Substitutions in a minibinder against ribonuclease VapC

The target is VapC, a bacterial ribonuclease of the kind found in toxin-antitoxin systems. Its site is mostly helical, with flanking loops, and combines a cluster of acidic side chains, several arginines and some hydrophobic surface.

Target sequence: MLIDTDVLIWHLRGNARAEGVIERGATKAISVVTYMEIAQGLRNKEEARRWQSLLANFDISVLQIEERVSSKAMFWMDEFALSHGLEIPDALIAATAETHGLVLLTGNSSDYRFLPGLTIKPFKP

The binder has 89 residues and three helices, and starts as: MKMSLREIKEEADSAFAELLQIYRAAKRGDSGNAEEDFRSATEKIRELFGEFEEIASGDSSDDGFRLALLFAAFRRLQRRVRRRLRRLS

Predicted starting complex, target first:
Amino acid sequence: MLIDTDVLIWHLRGNARAEGVIERGATKAISVVTYMEIAQGLRNKEEARRWQSLLANFDISVLQIEERVSSKAMFWMDEFALSHGLEIPDALIAATAETHGLVLLTGNSSDYRFLPGLTIKPFKP
Amino acid sequence: MKMSLREIKEEADSAFAELLQIYRAAKRGDSGNAEEDFRSATEKIRELFGEFEEIASGDSSDDGFRLALLFAAFRRLQRRVRRRLRRLS
């Protein structure tokens, strides 16, 4: 599954359901967009190293923006940016899930639900 | 005047809940005082982050790290709230 940023945050806030998914889930990934959104908000290199260690400790892989991902995201921005307010980070995260055939686990299903071909699993904290 | 890490965490959790409530209301089309509430919550988060940064150089605790990640996440939620409110106006 591809884990949206908000599910990680619930885990870090001590949410039991997020803990179950992240610690005991079989195959877990995040988009490099999620990786960078977190990294951008960190205060120093020590925190950055701990962020990387957290991903390793929970066996969470980071999926890059390959050409197929960027092409899908571009198509969805053309279709949905004006009509639904789709923003670049969400388009790239959703495109990563779709192109890898992954279920997107998110607490914000309504921000993605209109995207065709995307499989969403709602996270309820 | 100077907040403890625990106090900052408690206030940050409260601010996150406020933003999430505004977000859910905006998704339903309930704009009420949403613009004012969003502005107030955003300023509170900015102040809390300032307090947190003053602690940063001496703090390597697990709670400090988790709080850093929470503040990083506020940017994403703030963006989504702002988007929903803009579409209501």

All structures and effects described here come from computation, not experiment. Each variant is compared with the parent sequence, the best design up to that point, and substituted residues always belong to the binder.

The first variant combines Lys27 to Gln with Phe52 to Met. Lys27 grazes the target's Ser110, and Phe52 rests against its Arg43. The pair is predicted to compromise affinity. Gln27 hydrogen bonds to Ser110 and Met52 still meets Arg43, so the contacts offer no clear explanation.

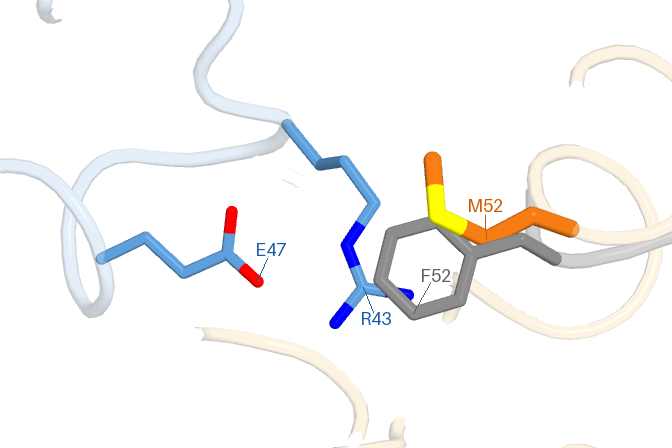
Phe52 to Met near the target's Arg43 and Glu47, with the old side chain gray, the new one orange and target residues blue. Dashes in these pictures mark polar contacts in a single prediction; some don't hold up in repeat predictions, and the text doesn't count them.

Next come Asp13 to Asn and Arg83 to Gln. Asp13 forms a salt bridge with the target's Arg13, while Arg83 contacts its Gly85 and Glu87 and pairs with Asp111. Modelled binding deteriorates. Asn13 makes only a hydrogen bond, Gln83 merely lies against Glu87, and the binder's Arg79 loses the target's Asp90. Weaker charge pairing is the likely cost.

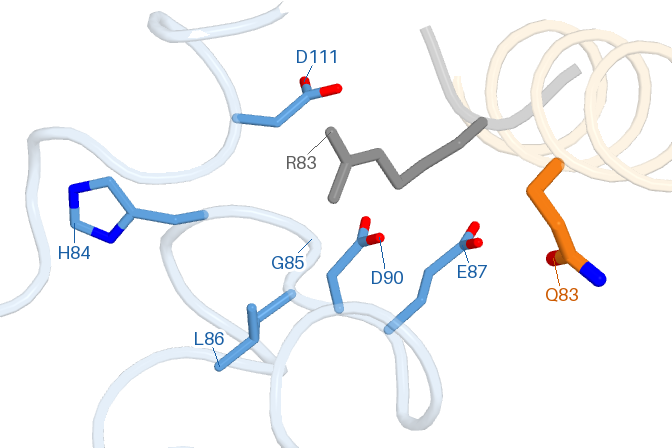
Arg83 to Gln near the target's Gly85, Glu87 and Asp111.

Lys27 to Trp is paired with Phe65 to Leu. Lys27 lies at the edge of the site, while Phe65 sits against the target's Glu47, Arg50 and Trp51. This variant is expected to bind far worse. It has no reliable pose, so neither the added bulk nor the lost ring can be singled out.

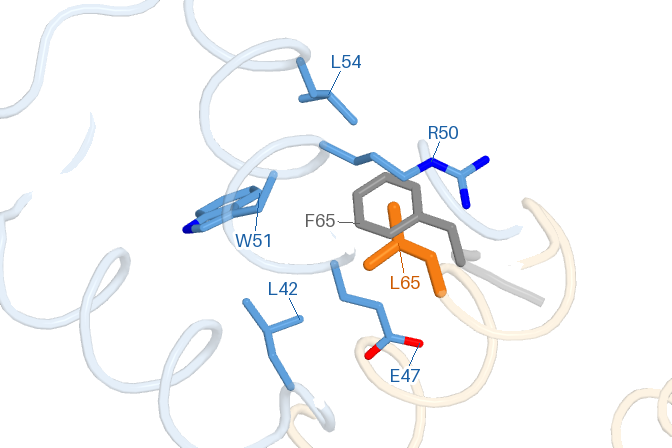
Phe65 to Leu near the target's Glu47, Arg50 and Trp51.

Ala68 to Asn and Leu69 to Ala change neighbors on the third helix. Ala68 brushes the target's Leu42, Arg43 and Glu47, and Leu69 contacts its Leu12 and Trp51. The computed verdict is improved binding, and this becomes the parent sequence. The binder shifts: Asn68 hydrogen bonds to the target's Gly41 backbone and Glu47, Ala69 keeps Leu12, and the binder's Lys27 gains a salt bridge to Asp111. The smaller side chain may let the helix settle where the amide finds partners.

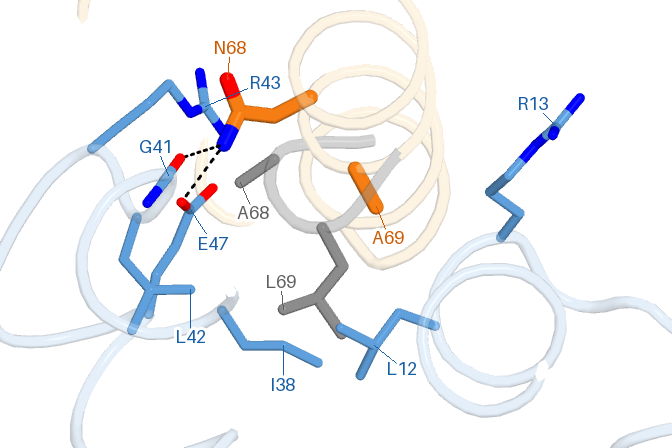
Leu69 to Ala and Ala68 to Asn near the target's Leu12, Gly41, Arg43 and Glu47.

Phe52 to Met returns with Arg87 to Thr. Phe52 lies on the target's Arg43, and Arg87 hydrogen bonds to the backbone of its Leu82. The calculations indicate that the pair strongly disfavors complex formation. No dependable pose emerges, though threonine is probably too short to reach that backbone.

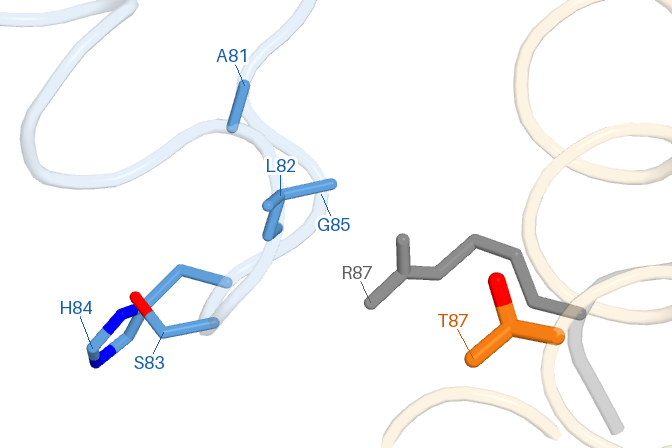
Arg87 to Thr beside the target's loop from Ala81 to Gly85.

Phe52 to Leu accompanies Arg66 to Lys, altering the ring on the target's Arg43 and an arginine lying along its Arg13 and Gly14. Predicted affinity falls sharply. Leu52 has no persistent contact, Lys66 only skims the target's Leu12, and the binder's Asn68 loses its bond to Gly41. Every variant lacking Phe52 has fared worse, suggesting that a flat ring suits Arg43, though each carries a second substitution.

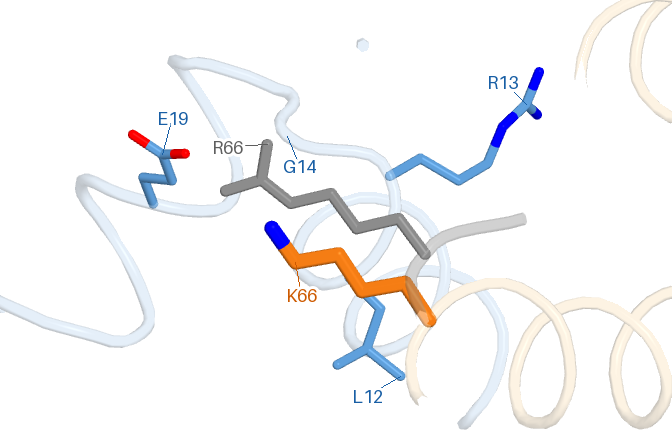
Arg66 to Lys near the target's Leu12, Arg13, Gly14 and Glu19.

Ser61 to Ala alters a loop residue that only glances off the target's Arg50. Modelled binding deteriorates badly, and the pose becomes uncertain. So faint a contact does not explain this; the serine may support the turn into the third helix.

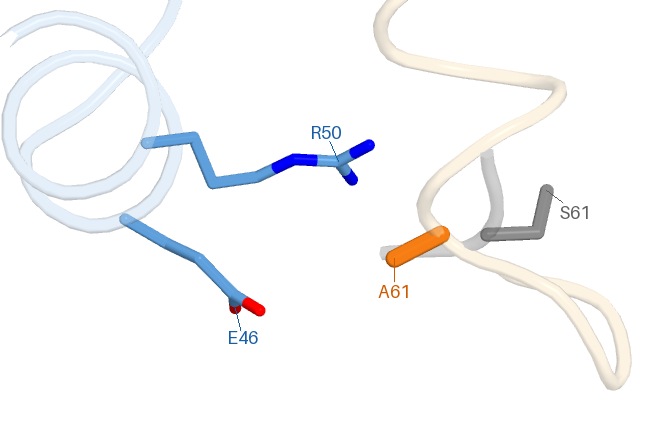
Ser61 to Ala, laid onto the parent's pose, near the target's Glu46 and Arg50.

Tyr23 to Lys comes with Arg80 to Lys. Tyr23 leans on and hydrogen bonds to the target's Asp111, and Arg80 pairs with its Asp90 and Asp111. The variant is expected to bind much worse. Lys80 keeps those salt bridges and Lys23 reaches Asn108 and Asp111, but the binder's Lys27 loses Asp111 and its Arg66 leaves Arg13 and Gly14. Positive charges may be crowding around one aspartate.

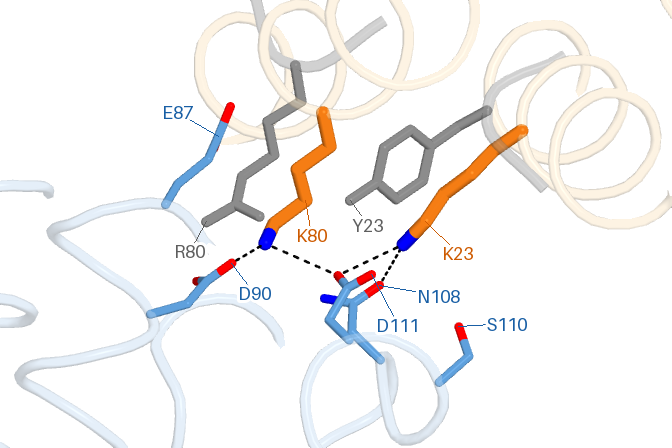
Arg80 to Lys and Tyr23 to Lys near the target's Asp90, Asn108 and Asp111.

Phe16 to Glu and Asn68 to Leu replace a ring against the target's Trp10 and Arg13 and the amide bonded to its Gly41 and Glu47. The computed verdict is weaker binding. Glu16 pairs with Arg13, but the binder's Asp13 loses that partner, and Leu68 packs without hydrogen bonding. One salt bridge seems merely to replace another while ring packing and polar bonds are lost.

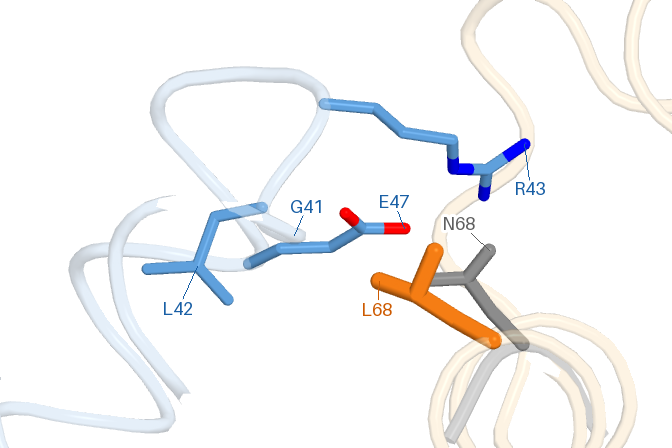
Asn68 to Leu near the target's Gly41, Leu42, Arg43 and Glu47.

Lys9 to Trp joins Leu70 to Asp. Lys9 has no lasting target contact, and Leu70 rests on the target's Arg13. The calculations strongly disfavor this complex and give no trustworthy pose. Aspartate might seem a natural partner for arginine, but it removes nonpolar packing and is poor in helices; the tryptophan could also be responsible.

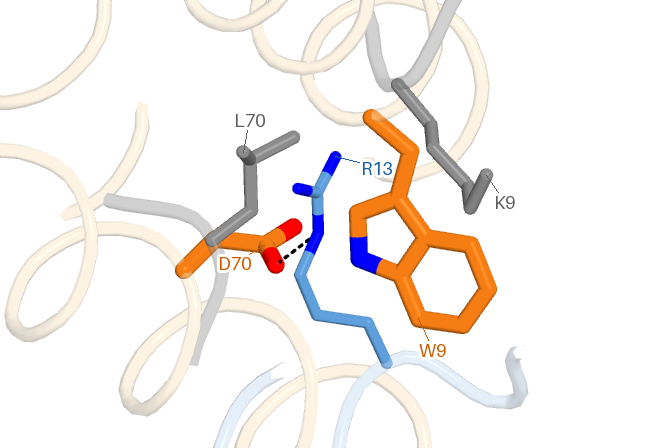
Leu70 to Asp and Lys9 to Trp, with the target's Arg13.

Asp62 to Leu, at the start of the third helix, changes a residue that forms a salt bridge with the target's Arg50. The substitution is predicted to boost affinity and enters the parent sequence. Leu62 now packs against Arg50. An exposed salt bridge often gains little in water, and covering the arginine's nonpolar stem may be worth more.

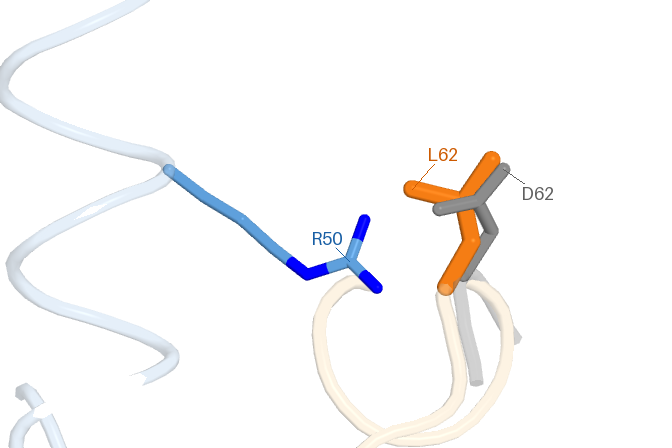
Asp62 to Leu beside the target's Arg50.

Arg76 to Tyr changes a residue that touches the target's Thr5 and pairs with its Glu37. Modelled binding deteriorates greatly. Tyr76 lies against Thr5, Ile9 and Glu37 without a salt bridge, and the binder's Phe16 and Leu62 lose Trp10 and Arg50. This acidic pocket apparently needs a positive charge.

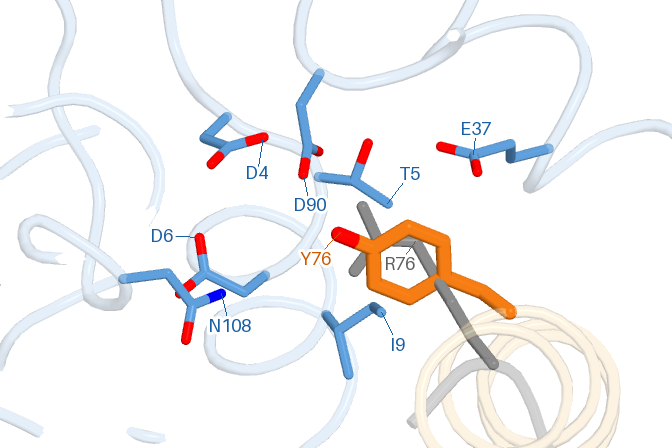
Arg76 to Tyr near the target's Thr5, Ile9, Glu37 and Asp90.

Ala72 to Glu lengthens a side chain that hardly reaches the target's Gly41. Binding is expected to stay about the same, and the parent sequence is kept. Glu72 packs against Gly41, but the binder's Tyr23 and Lys27 lose their polar bonds to Asp111, perhaps cancelling any gain.

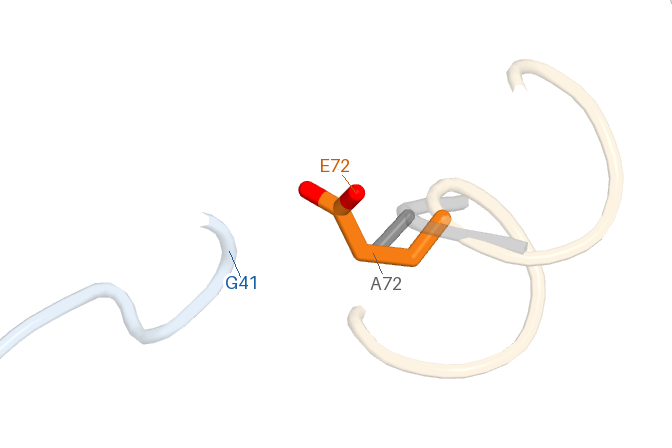
Ala72 to Glu beside the target's Gly41.

Ala69 to Phe is combined with Arg80 to Asp. Ala69 touches the target's Leu12 and Arg13, and Arg80 pairs with its Glu87 and Asp90. The computed verdict is roughly unchanged binding, so neither is adopted. Phe69 reaches the target's Leu12, Ile38 and Leu42, while Asp80 makes no stable contact. Hydrophobic packing may offset the lost salt bridges, or position 80 may matter less than it appears to.

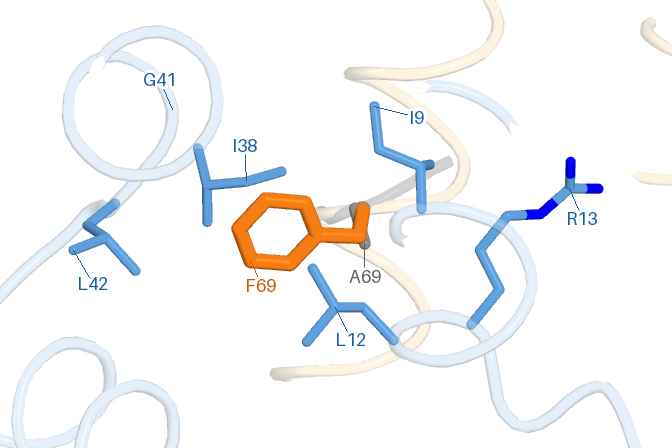
Ala69 to Phe near the target's Leu12, Ile38 and Leu42.

Asp13 to Asn now comes with Phe65 to His. Asp13 pairs with the target's Arg13, and Phe65 contacts its Leu12, Glu47 and Arg50. The calculations indicate that complex formation is strongly disfavored, with no secure pose. Both positions have now changed twice in losing variants, which suggests, without separating them, that the charge and the hydrophobic ring are useful.

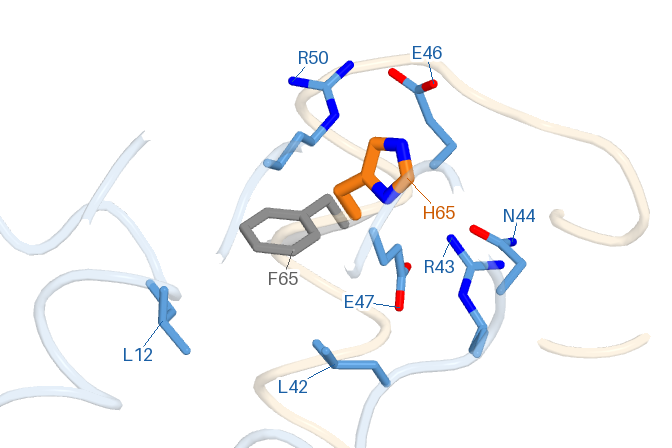
Phe65 to His, laid onto the parent's pose, near the target's Leu12, Glu47 and Arg50.

Leu70 to Val and Arg80 to Lys alter the residue resting on the target's Arg13 and the one paired with its Glu87 and Asp90. Together they are predicted to raise affinity, and both join the parent sequence. Val70 stays on Arg13, the binder's Ala73 now meets it too, and Lys80 adds a salt bridge to Asp111. A closer fit may contribute at either site. Lys80 also appeared in a much poorer variant with Lys23, so it is no guarantee of improvement.

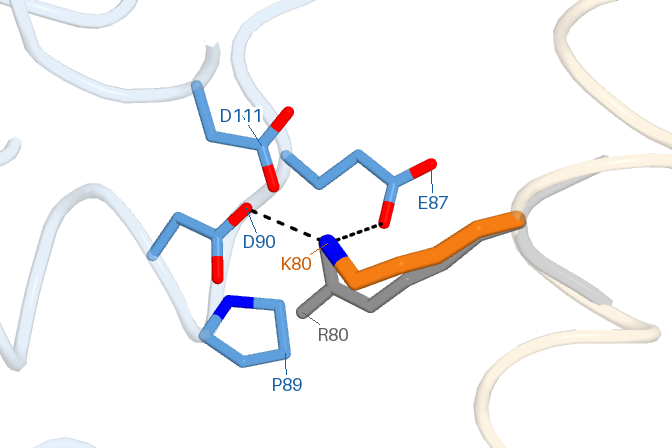
Arg80 to Lys near the target's Glu87, Asp90 and Asp111.

Tyr23 to His is paired with Ser60 to Val. Tyr23 contacts the target's Asp111, and the Ser60 backbone hydrogen bonds to its Arg50. Modelled binding holds about steady, and the parent sequence stands. His23 makes no consistent contact, while Val60 keeps the backbone bond and adds packing on the target's Glu46. The tyrosine seems dispensable here, possibly because the valine compensates.

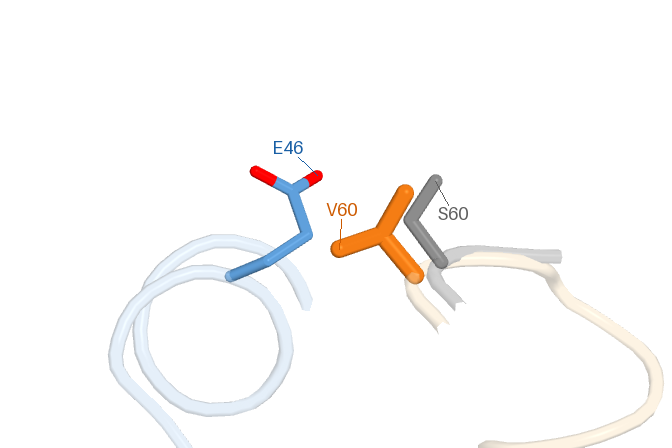
Ser60 to Val beside the target's Glu46.

Gly32 to Ala, in a loop with no regular target contact, accompanies Arg76 to Tyr at the target's Thr5 and Glu37. The variant is expected to bind far worse. Ala32 stays out of the interface, while Tyr76 packs on the target's Thr5, Asp6 and Ile9 and hydrogen bonds to Asn108. These contacts apparently cannot replace the charge.

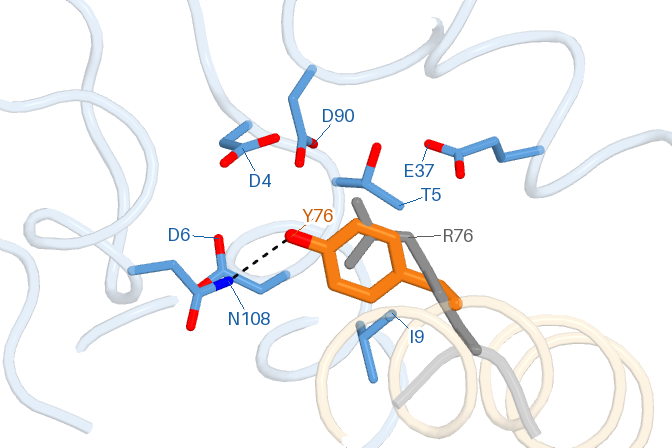
Arg76 to Tyr near the target's Thr5, Asp6, Ile9 and Asn108.

Glu43 to Ala, on the second helix and without a sustained target contact, is also tried with Arg76 to Tyr, again replacing the partner of the target's Glu37. The computed verdict is much weaker binding. Ala43 remains uninvolved, and Tyr76 bonds to the target's Asn108 but cannot form a salt bridge. Since tyrosine also loses on its own, it is the likely cause.

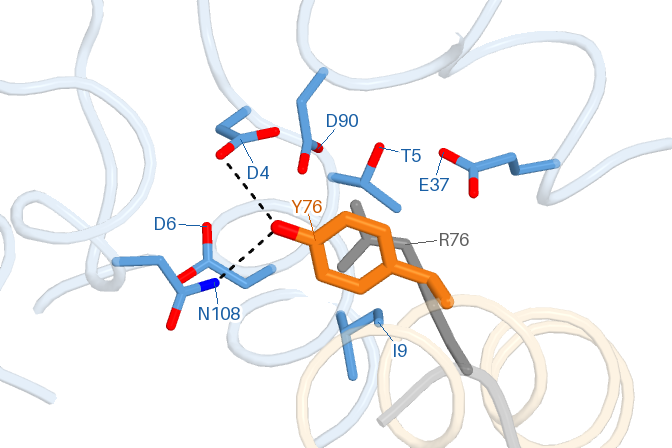
Arg76 to Tyr near the target's Thr5, Asp6, Glu37 and Asn108.

The best design carries Asp62 to Leu, Ala68 to Asn, Leu69 to Ala, Leu70 to Val and Arg80 to Lys. It is predicted to bind far better than the starting design, with a confidently modelled interface.

Final sequence: MKMSLREIKEEADSAFAELLQIYRAAKRGDSGNAEEDFRSATEKIRELFGEFEEIASGDSSLDGFRLNAVFAAFRRLQRKVRRRLRRLS

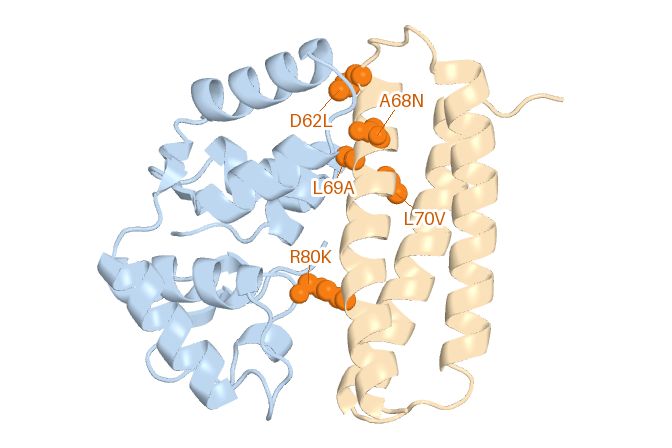
The final complex, with the target pale blue, the binder pale orange and side chains that differ from the start as orange spheres.

The predictions favor a binder whose third helix brings positive charge to the target's acidic cluster. Arg76 facing Glu37 is the clearest case, supported by Lys80 and Arg83 near the target's Glu87, though position 80 tolerates a charge reversal when Phe69 is present. The target's arginines favor nonpolar cover, from Leu62 and Phe65 on Arg50, Phe52 on Arg43, and Phe16 and Val70 on Arg13, which also pairs with the binder's Asp13. A hydrogen-bonding Asn68, alongside a small Ala69, suits the target's Gly41 and Glu47.

The predictions argue most directly against tyrosine at position 76 and alanine at position 61. On the weaker evidence of paired substitutions, they also discourage replacing the phenylalanines at 16, 52 and 65, neutralizing Asp13 or Arg83, shortening Arg87, and placing lysine at 23 or aspartate at 70.